Biochemist: The target is an antibiotic biosynthesis monooxygenase from Bacillota, possibly one domain of it: MIKVIAKSIIKDGELEKVIDLYDELVQKTRQEDGCISYDLFQDINNENILTIVEQWESEEHLETHKKTVHFTRIVPQISDKRLNSEINILTKLK

The starting design is an antibody Fv: VH: EVQLQQSGPELVKPGASVKISCKTSGYTYTNGYMYWVKQSLGKSLEWIGGNFTGNGLTTYKQFFKGKATLTVDKSSSTAYMELRSLTSEDSAVYYCARPIYTAEEEMVFWGQGTSVTVSS VL: DIVMTQSQKFMSTSVGDRVSVTCKSSQNVKYFVAWYQQKPGQSPKALIYSASYRASGVPDHFTGSGSGTDFTLTISNVQSADLAEYFCQQDYGNVYTFGGGTKLEIK

This is the structural model for those sequences.
Amino acid sequence: MIKVIAKSIIKDGELEKVIDLYDELVQKTRQEDGCISYDLFQDINNENILTIVEQWESEEHLETHKKTVHFTRIVPQISDKRLNSEINILTKLK
Amino acid sequence: EVQLQQSGPELVKPGASVKISCKTSGYTYTNGYMYWVKQSLGKSLEWIGGNFTGNGLTTYKQFFKGKATLTVDKSSSTAYMELRSLTSEDSAVYYCARPIYTAEEEMVFWGQGTSVTVSS
Amino acid sequence: DIVMTQSQKFMSTSVGDRVSVTCKSSQNVKYFVAWYQQKPGQSPKALIYSASYRASGVPDHFTGSGSGTDFTLTISNVQSADLAEYFCQQDYGNVYTFGGGTKLEIK
């Protein structure tokens, strides 16, 4: 079981567009094989900080997710609107 | 190729229950999303509910809460819908449907349908 | 629930014509609309997803367009094999809903 924390800082003026892109990405990702959860969060202190919290059954499922049509079509459009990002891929210890 | 195979036609009496199966084949698959649709004769399609098999979350259209119960047997790649307390209003063709996402395609696959006839 | 309305229940056309099947949602569903084809005695078949993308194996004379509340399935150069009922469907909400259907007849 793999947990992913994907934090993005969004460029000023791009937030609404990025949230719109996440609508499709979140919906379709939740329907993928091996997706346990996939949720978008907004930082309560800075609206331009968005975080996806993901859970996958395995690394193999996560790698398949990165190859899906919705990922390869949508993620580059989001990336063009970021200032920066940080991704942590985690296994549970406790 | 991906195929969704549903159980055969059901002829049942009012008040009975029926359990329809939907087996996915042609895909190395254990989890994902499956939903069910009702189509009464000469009418449109009604979404009943769906099951996210990875976390066990099941959602229902309000009208079908208490009427339908959706379950999944992951080991056999088979989804089930049980309809209870059947009346003539439940006579319809019932479909399972499944979105599948790959590098090559995004597609919704449909089962062949299961006819349920409720008669006295 | 989001209501999807197909105001035309029946349409009649000829081979080679261009027809447009319309669908209106009761609220903004952005581009979260799919189109399905159902031939007599068959299960629905996916044609369009996300308002405008053709599903695998769908001929290019089927075109989806629109966003927000107004959506159109266009069938250019209609063929006899296009005799079917066409349904729009929204998948924007937690509850999916279908339009009432439009039966296309070839005269």
């Amino acid at each position: 079981m793999i947990k992913v924390i994907a934090k993005s800082i969004i460029k000023d003026g791009e937030l609404e567009k990025v949230i719109d892109l996440y609508d499709e990405l979140v919906q379709k990702t939740r329907q993928e094989d091996g997706c346990i959860s996939y949720d978008l969060f907004q930082d309560i202190n800075n609206e331009n900080i968005l975080t996806i919290v993901e859970q996958w059954e395995s690394e193999e499922h996560l790698e398949t997710h990165k190859k899906t049509v919705h990922f390869t079509r949508i993620v580059p459009q989001i990336s063009d609107k970021r200032l920066n990002s940080e991704i942590n891929i985690l296994t549970k210890l406790k | 190729e991906v195929q969704l195979q549903q159980s055969g036609p059901e002829l049942v009496k009012p008040g009975a229950s029926v359990k329809i199966s939907c087996k996915t084949s042609g895909y190395t698959y254990t989890n994902g999303y499956m939903y069910w649709v009702k189509q009464s004769l000469g009418k449109s399609l009604e979404w009943i509910g769906g099951n996210f098999t990875g976390n066990g979350l099941t959602t229902y259209k309000q009208f079908f809460k208490g009427k339908a119960t959706l379950t999944v047997d992951k080991s056999s790649s088979t989804a089930y819908m049980e309809l209870r307390s059947l009346t003539s209003e439940d006579s319809a063709v019932y479909y399972c449907a499944r979105p599948i996402y790959t590098a090559e395609e995004e597609m919704v696959f449909w089962g062949q349908g299961t006819s349920v006839t409720v008669s006295s | 629930d989001i209501v999807m309305t197909q105001s035309q229940k029946f349409m009649s056309t000829s081979v080679g014509d261009r027809v447009s099947v319309t669908c209106k949602s009761s609220q903004n569903v952005k581009y979260f609309v799919a189109w399905y084809q159902q031939k007599p005695g068959q299960s629905p078949k996916a044609l369009i997803y996300s308002a405008s993308y053709r599903a695998s194996g769908v001929p290019d004379h089927f075109t989806g367009s629109g966003s927000g509340t107004d959506f159109t399935l266009t069938i250019s150069n209609v063929q006899s094999a296009d005799l079917a009922e066409y349904f729009c469907q929204q998948d924007y909400g937690n509850v999916y809903t279908f339009g009432g259907g439009t039966k296309l007849e070839i005269k």

How does it sit?

Structural biologist: All structures and binding outcomes here are computed predictions, not measurements. Numbering runs sequentially along each chain, with H: for heavy, L: for light and no prefix for the target.

The light chain lies along a helix, where L:Lys30 forms salt bridges with Asp20 and Asp23, and L:Phe32 rests against Asp23, Glu24 and Gln27. CDR-H3 spans that helix and the one carrying Val69 and His70. CDR-H1 meets the Asp33 loop, while CDR-H2 covers Arg30 and Ile36.

Biochemist: What does H:N31G do?

Structural biologist: The model makes this variant more likely to bind, so it becomes the incumbent. This CDR-H1 position gives up its hydrogen bond to Glu57 but keeps its backbone bond to Asp33, and H:Tyr33 gains a backbone-to-backbone bond with Gln31. Glycine may let the loop settle closer.

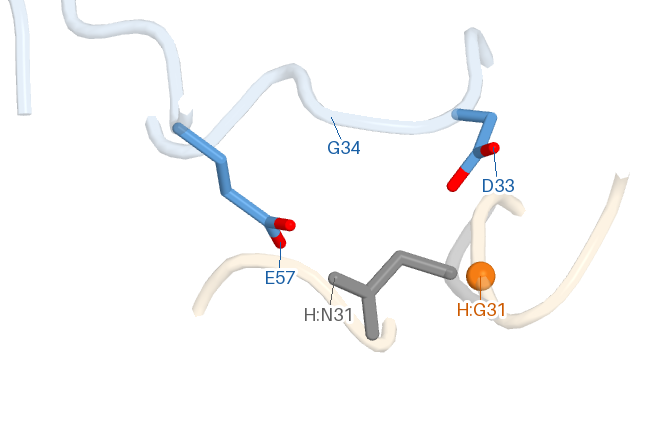
H:N31G near Asp33, Gly34 and Glu57, with old side chains gray, new ones orange and target residues blue. Only one of the repeated predictions is pictured each time, with dashes for its possible hydrogen bonds; the text counts only contacts that most of the models share.

Biochemist: And H:Y101P with H:E105D, both in CDR-H3?

Structural biologist: Binding is less likely, by the model. H:Tyr101 packs against Lys28, Gln31, Thr68 and His70 and hydrogen-bonds to Gln31, whereas proline keeps only Thr68 and His70. Position 105 just grazes Val69 either way. Despite gains elsewhere, I suspect the missing ring matters.

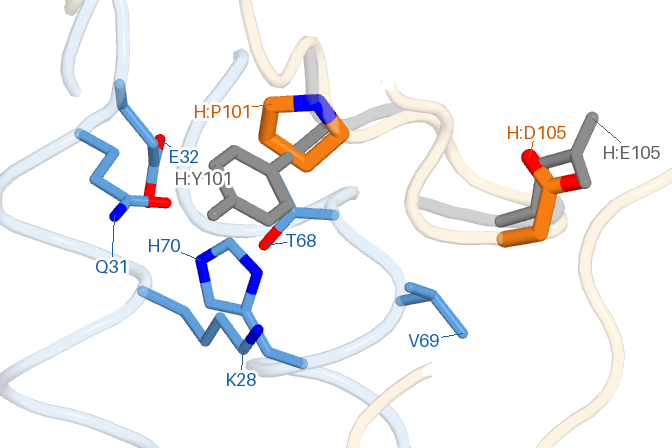
H:Y101P and H:E105D with Lys28, Gln31, Thr68, Val69 and His70.

Biochemist: What about H:G31D with H:N55F?

Structural biologist: That variant is far less likely to bind, and the model finds no reliable placement for it. Aspartate would bring negative charge near Asp33, and phenylalanine cannot reproduce the side-chain hydrogen bonding available to H:Asn55, which bonds to the Ile36 backbone. Either could be responsible.

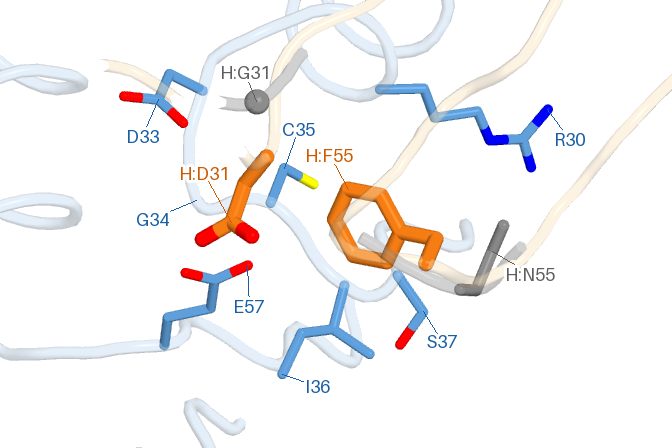
H:G31D and H:N55F laid onto the earlier pose, near Asp33, Ile36 and Glu57.

Biochemist: Suppose we combine H:G32F and L:Y53F.

Structural biologist: The predicted chance of binding falls sharply, and the pose is uncertain. H:Gly32 skims Gln31, Glu32 and Asp33, so a ring might not fit there. L:Tyr53, which leans on Arg73, loses only its hydroxyl. Crowding seems the likelier cause, but the edits are not separated.

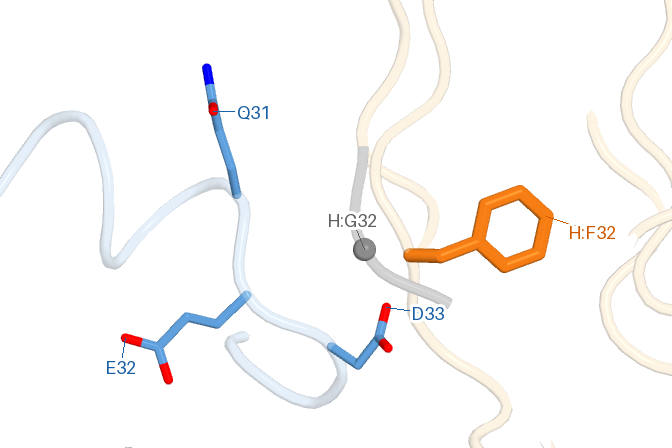
H:G32F beside Gln31, Glu32 and Asp33.

Biochemist: How does H:Y101P fare alone?

Structural biologist: It is less likely to bind, by the model. Position 101 again lets go of Lys28 and Gln31, and Lys28 also loses its salt bridge to H:Glu106 and its hydrogen bond to L:Ser50. H:Glu106 picks up Val69 and His70 instead. Proline seems too short to bridge the helices.

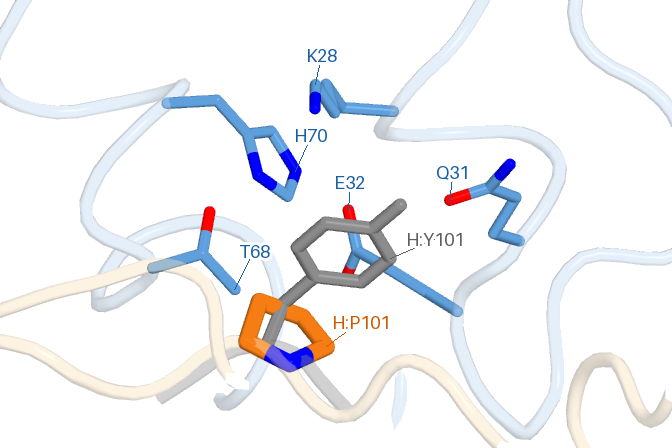
H:Y101P among Lys28, Gln31, Glu32, Thr68 and His70.

Biochemist: And H:Y101F with L:G93S?

Structural biologist: The model rates it about as likely to bind as the incumbent, which stays. Phenylalanine drops the Gln31 hydrogen bond but retains tyrosine's packing and adds Glu32. In CDR-L3, position 93 has no lasting contact before or after. The ring appears to matter more than the hydroxyl.

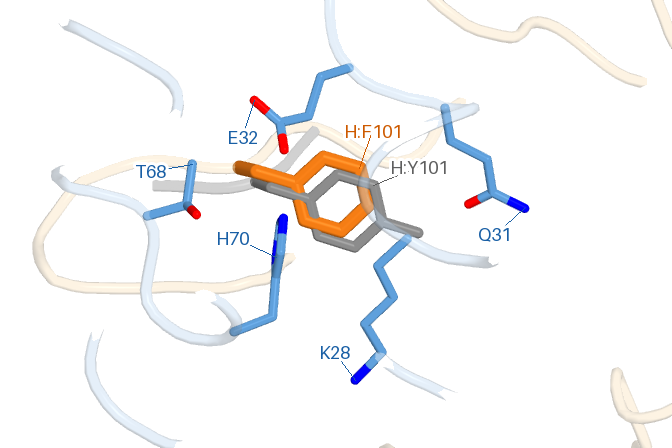
H:Y101F among Lys28, Gln31, Glu32, Thr68 and His70.

Biochemist: What if H:Y101F comes with H:Y29K?

Structural biologist: Binding becomes more likely in the prediction, and both edits enter the incumbent. H:Phe101 packs as in the previous variant. H:Lys29 lies against Asp33, as the tyrosine does, and its positive charge plausibly suits that acidic loop. That points toward lysine, though it is never tested alone.

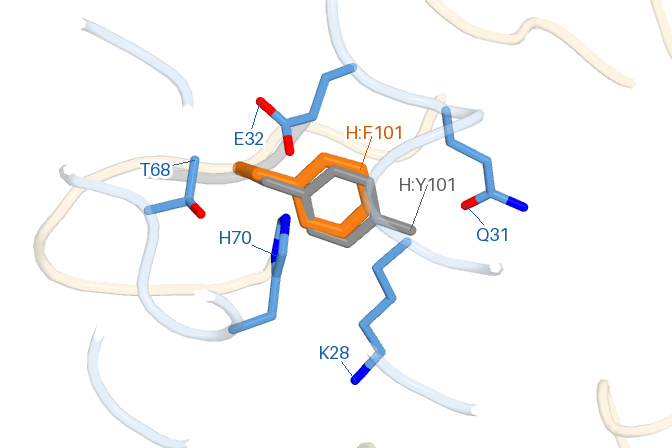
H:Y101F with Lys28, Gln31, Glu32, Thr68 and His70.

Biochemist: What comes of H:F52Q with L:D91Y?

Structural biologist: The model finds it less likely to bind. In CDR-H2, H:Phe52 covers Arg30 and Gln31; glutamine stays on Arg30 and bonds to its backbone but leaves Gln31. Position 91 in CDR-L3 keeps its backbone bond to Gln27, while L:Ser50 loses Glu24 and L:Tyr53 loses Arg73. Both edits could contribute.

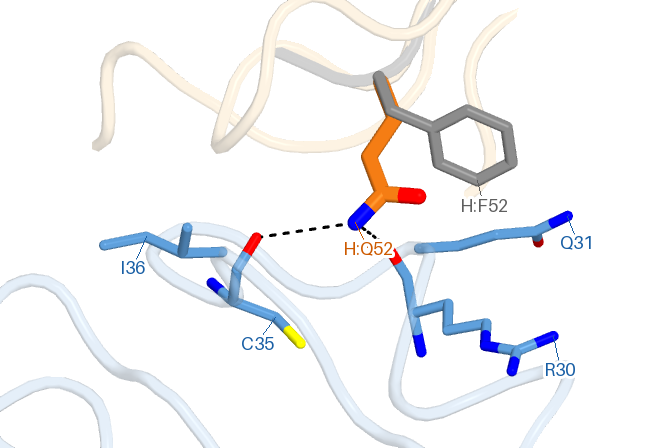
H:F52Q near Arg30, Gln31, Cys35 and Ile36.

Biochemist: How about H:G54N with H:T58I, both in CDR-H2?

Structural biologist: The predicted likelihood of binding hardly moves, so neither is kept. Where glycine only brushes the target, H:Asn54 bonds to the backbone of Glu32, Gly34 and Cys35 and packs from Gly34 to Ile36. Position 58 makes no stable contact either way. L:Tyr31 trades its Glu24 bond for the Asp20 backbone.

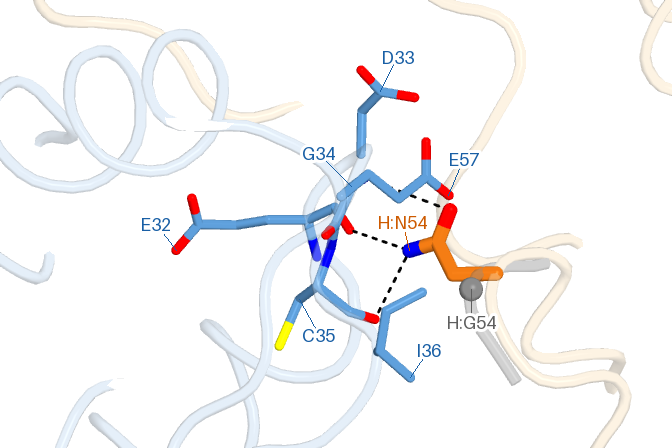
H:G54N beside Glu32 through Ile36 and Glu57.

Biochemist: And H:K29R with H:G31Y?

Structural biologist: By the model, that is much less likely to bind. Arginine keeps the charge but loses the packing on Asp33, and H:Tyr31 merely grazes that residue, without glycine's backbone bond. Asp33 engages H:Gly32 and H:Arg98 instead. Added bulk may displace CDR-H1, though I cannot say through which edit.

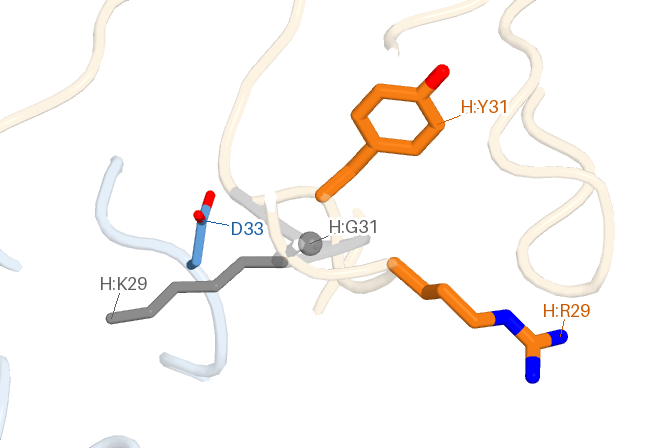
H:K29R and H:G31Y near Asp33, with the old binder laid onto the new pose.

Biochemist: What does H:G54N do by itself?

Structural biologist: Binding is about equally likely in the model, and the incumbent stands. Asparagine bonds to the Glu32 and Cys35 backbone and packs against Gly34 and Cys35. Those bonds may only repay the cost of stripping water from polar groups.

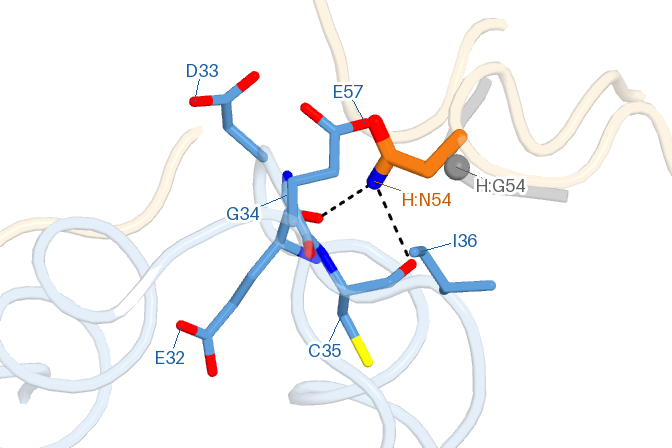
H:G54N with Glu32 through Ile36 and Glu57.

Biochemist: And H:F52N alone?

Structural biologist: It comes out less likely to bind in the model. Asparagine bonds to the Arg30 backbone but gives up the packing on Arg30 and Gln31. H:Asn55 loses its bond to Ile36, H:Pro99 its packing on Gln31, and L:Tyr31 its bond to Glu24. As with glutamine, an amide seems a poor substitute for a broad ring.

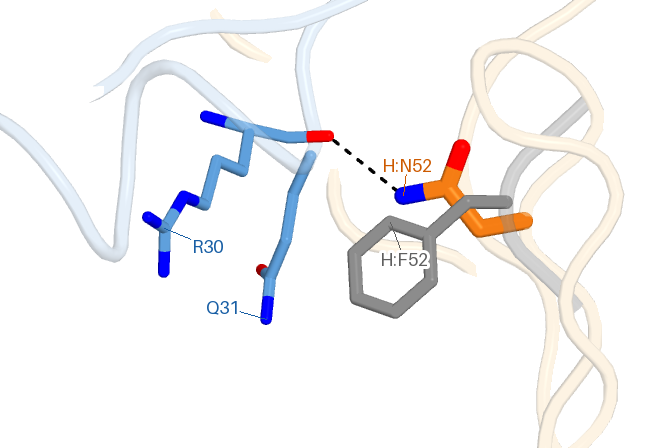
H:F52N beside Arg30 and Gln31.

Biochemist: What happens with H:T53A and H:E105S?

Structural biologist: The model judges this variant more likely to bind, and it takes over as the incumbent. Position 53 has no persistent contact, and 105 still only skims Val69. Asp33 loses its bond to H:Gly31 but gains a hydrogen bond and packing from H:Tyr27, plus a salt bridge from H:Arg98. Shedding negative charge may help against this acidic surface, but the edited residues' own contacts do not explain the gain.

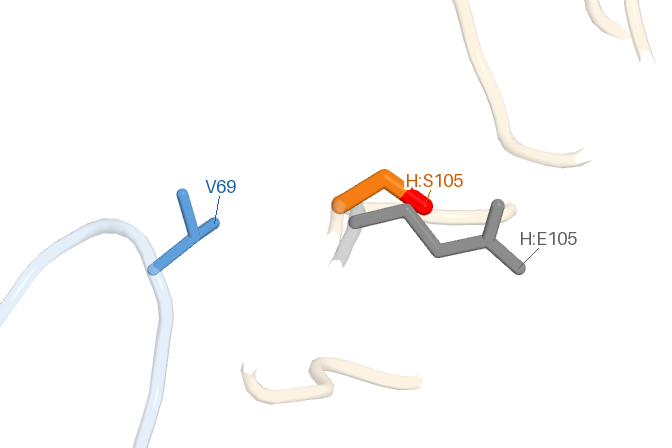
H:E105S beside Val69.

Biochemist: What about L:Y53D with L:Y96H?

Structural biologist: Predicted binding becomes far less likely. L:Tyr53 packs against Arg73 and L:Tyr96 hydrogen-bonds to Gln31, and neither replacement holds on to the target. Aspartate finds no salt bridge despite its opposite charge to Arg73. Tyrosine's reach probably matters at one or both sites.

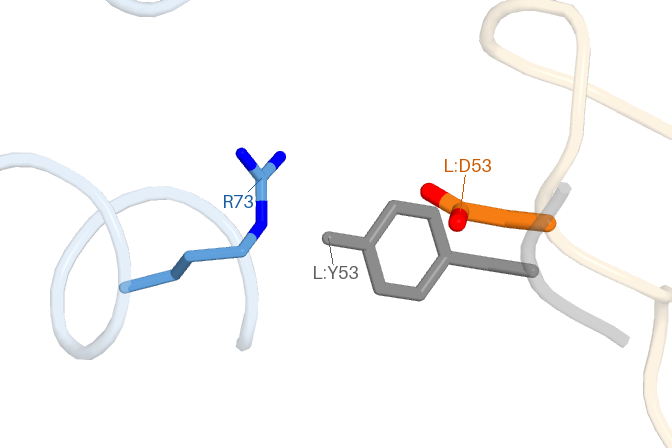
L:Y53D near Arg73.

Biochemist: And H:G54N with L:D91Y?

Structural biologist: The variant is much less likely to bind, according to the model. H:Asn54 now just packs on Gly34, while L:Tyr91 keeps the backbone bond to Gln27 and adds packing there. However, H:Tyr27 leaves Asp33 and H:Phe52 leaves Arg30. Since H:G54N alone is neutral on the previous incumbent, suspicion falls on the tyrosine.

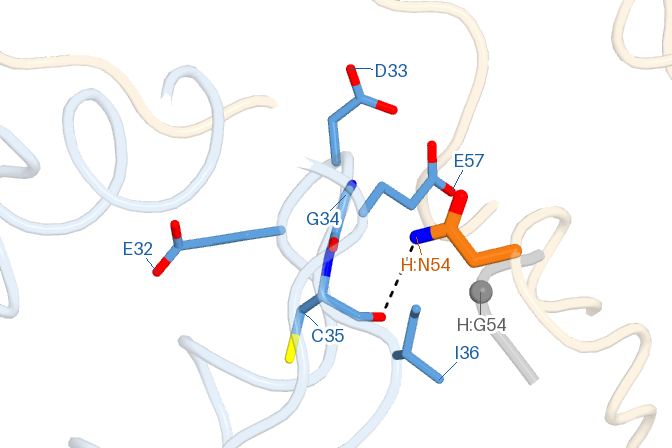
H:G54N near Glu32 through Ile36 and Glu57.

Biochemist: How does H:F52N fare with L:D91Y?

Structural biologist: The model puts binding as far less likely. H:Asn52 again exchanges packing for a bond to the Arg30 backbone. L:Tyr91 presses on Gln27 and Lys28 and retains its backbone bond. H:F52N is unfavorable alone, and the new packing evidently brings no rescue.

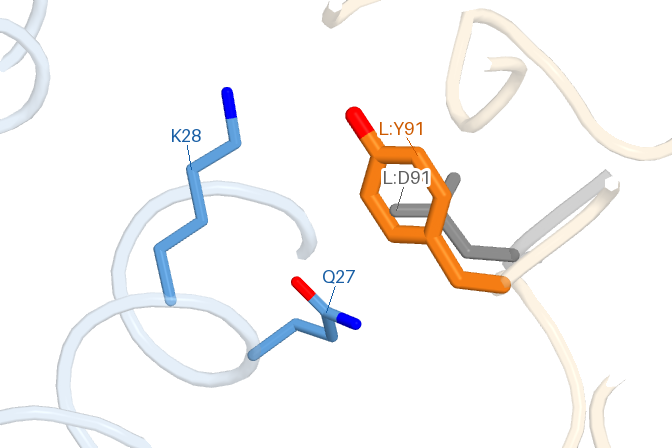
L:D91Y beside Gln27 and Lys28.

Biochemist: And L:D91Y on its own?

Structural biologist: It is far less likely to bind, by the model, and no dependable pose emerges. This edit is therefore enough to do the damage. L:Asp91 bonds to Gln27 through its backbone, yet its side chain still matters. Perhaps the ring crowds the helix, or the negative charge is useful near Lys28.

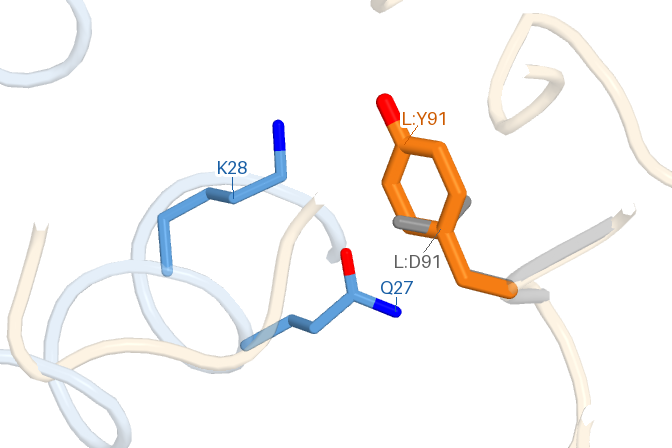
L:D91Y laid onto the earlier pose, near Gln27 and Lys28.

Biochemist: What about H:G31A with H:S105R?

Structural biologist: The likelihood of binding drops steeply in the model. H:Ala31 brushes Gly34 as well as Asp33, and H:Arg105 loses the faint touch on Val69. H:Phe101 leaves Thr68, and H:Thr102 loses its backbone bond with Val69. Arginine may disturb CDR-H3, or even a methyl may be too much at 31.

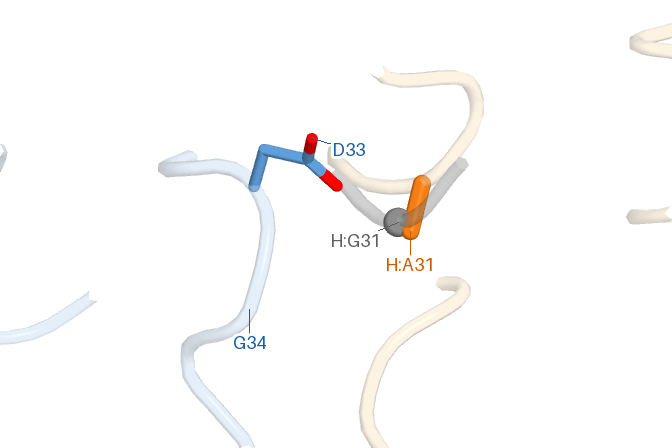
H:G31A beside Asp33 and Gly34.

Biochemist: Which design comes out best overall?

Structural biologist: The incumbent carrying H:Y29K, H:N31G, H:T53A, H:Y101F and H:E105S. The model finds it far more likely to bind than the start, with a confident interface.

Its sequence is: VH: EVQLQQSGPELVKPGASVKISCKTSGYTKTGGYMYWVKQSLGKSLEWIGGNFAGNGLTTYKQFFKGKATLTVDKSSSTAYMELRSLTSEDSAVYYCARPIFTAESEMVFWGQGTSVTVSS VL: DIVMTQSQKFMSTSVGDRVSVTCKSSQNVKYFVAWYQQKPGQSPKALIYSASYRASGVPDHFTGSGSGTDFTLTISNVQSADLAEYFCQQDYGNVYTFGGGTKLEIK

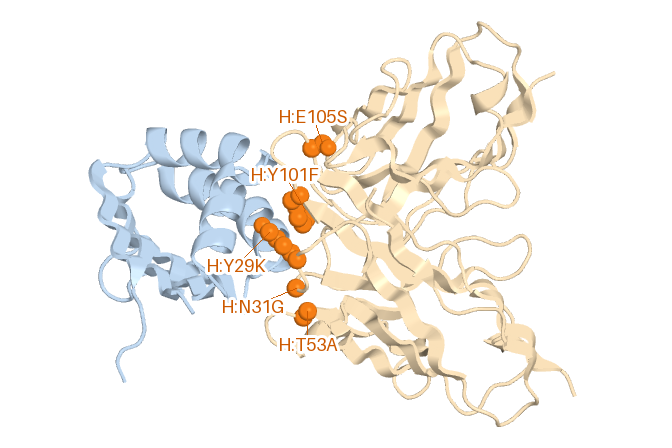
The final complex, with the target pale blue, the binder pale orange and side chains differing from the start as orange spheres.

Biochemist: So what does this target want from a binder?

Structural biologist: The predictions favor aromatic rings at H:101, bridging Lys28 and Gln31 to Thr68 and His70, and at H:52, over Arg30 and Gln31. They favor positive charge near acidic residues: H:Lys29 and H:Arg98 at Asp33, framework H:Lys74 at Glu57, and L:Lys30 at Asp20 and Asp23. They also favor glycine at H:31, aspartate at L:91 and, on paired evidence only, glycine at H:32, small neutral residues at H:53 and H:105, and tyrosines at L:53 and L:96.

Avoid proline at H:101, amides at H:52 and tyrosine at L:91, and be wary of bulk against the Asp33 loop. Extra hydrogen bonds, as at H:54, do not by themselves improve predicted binding.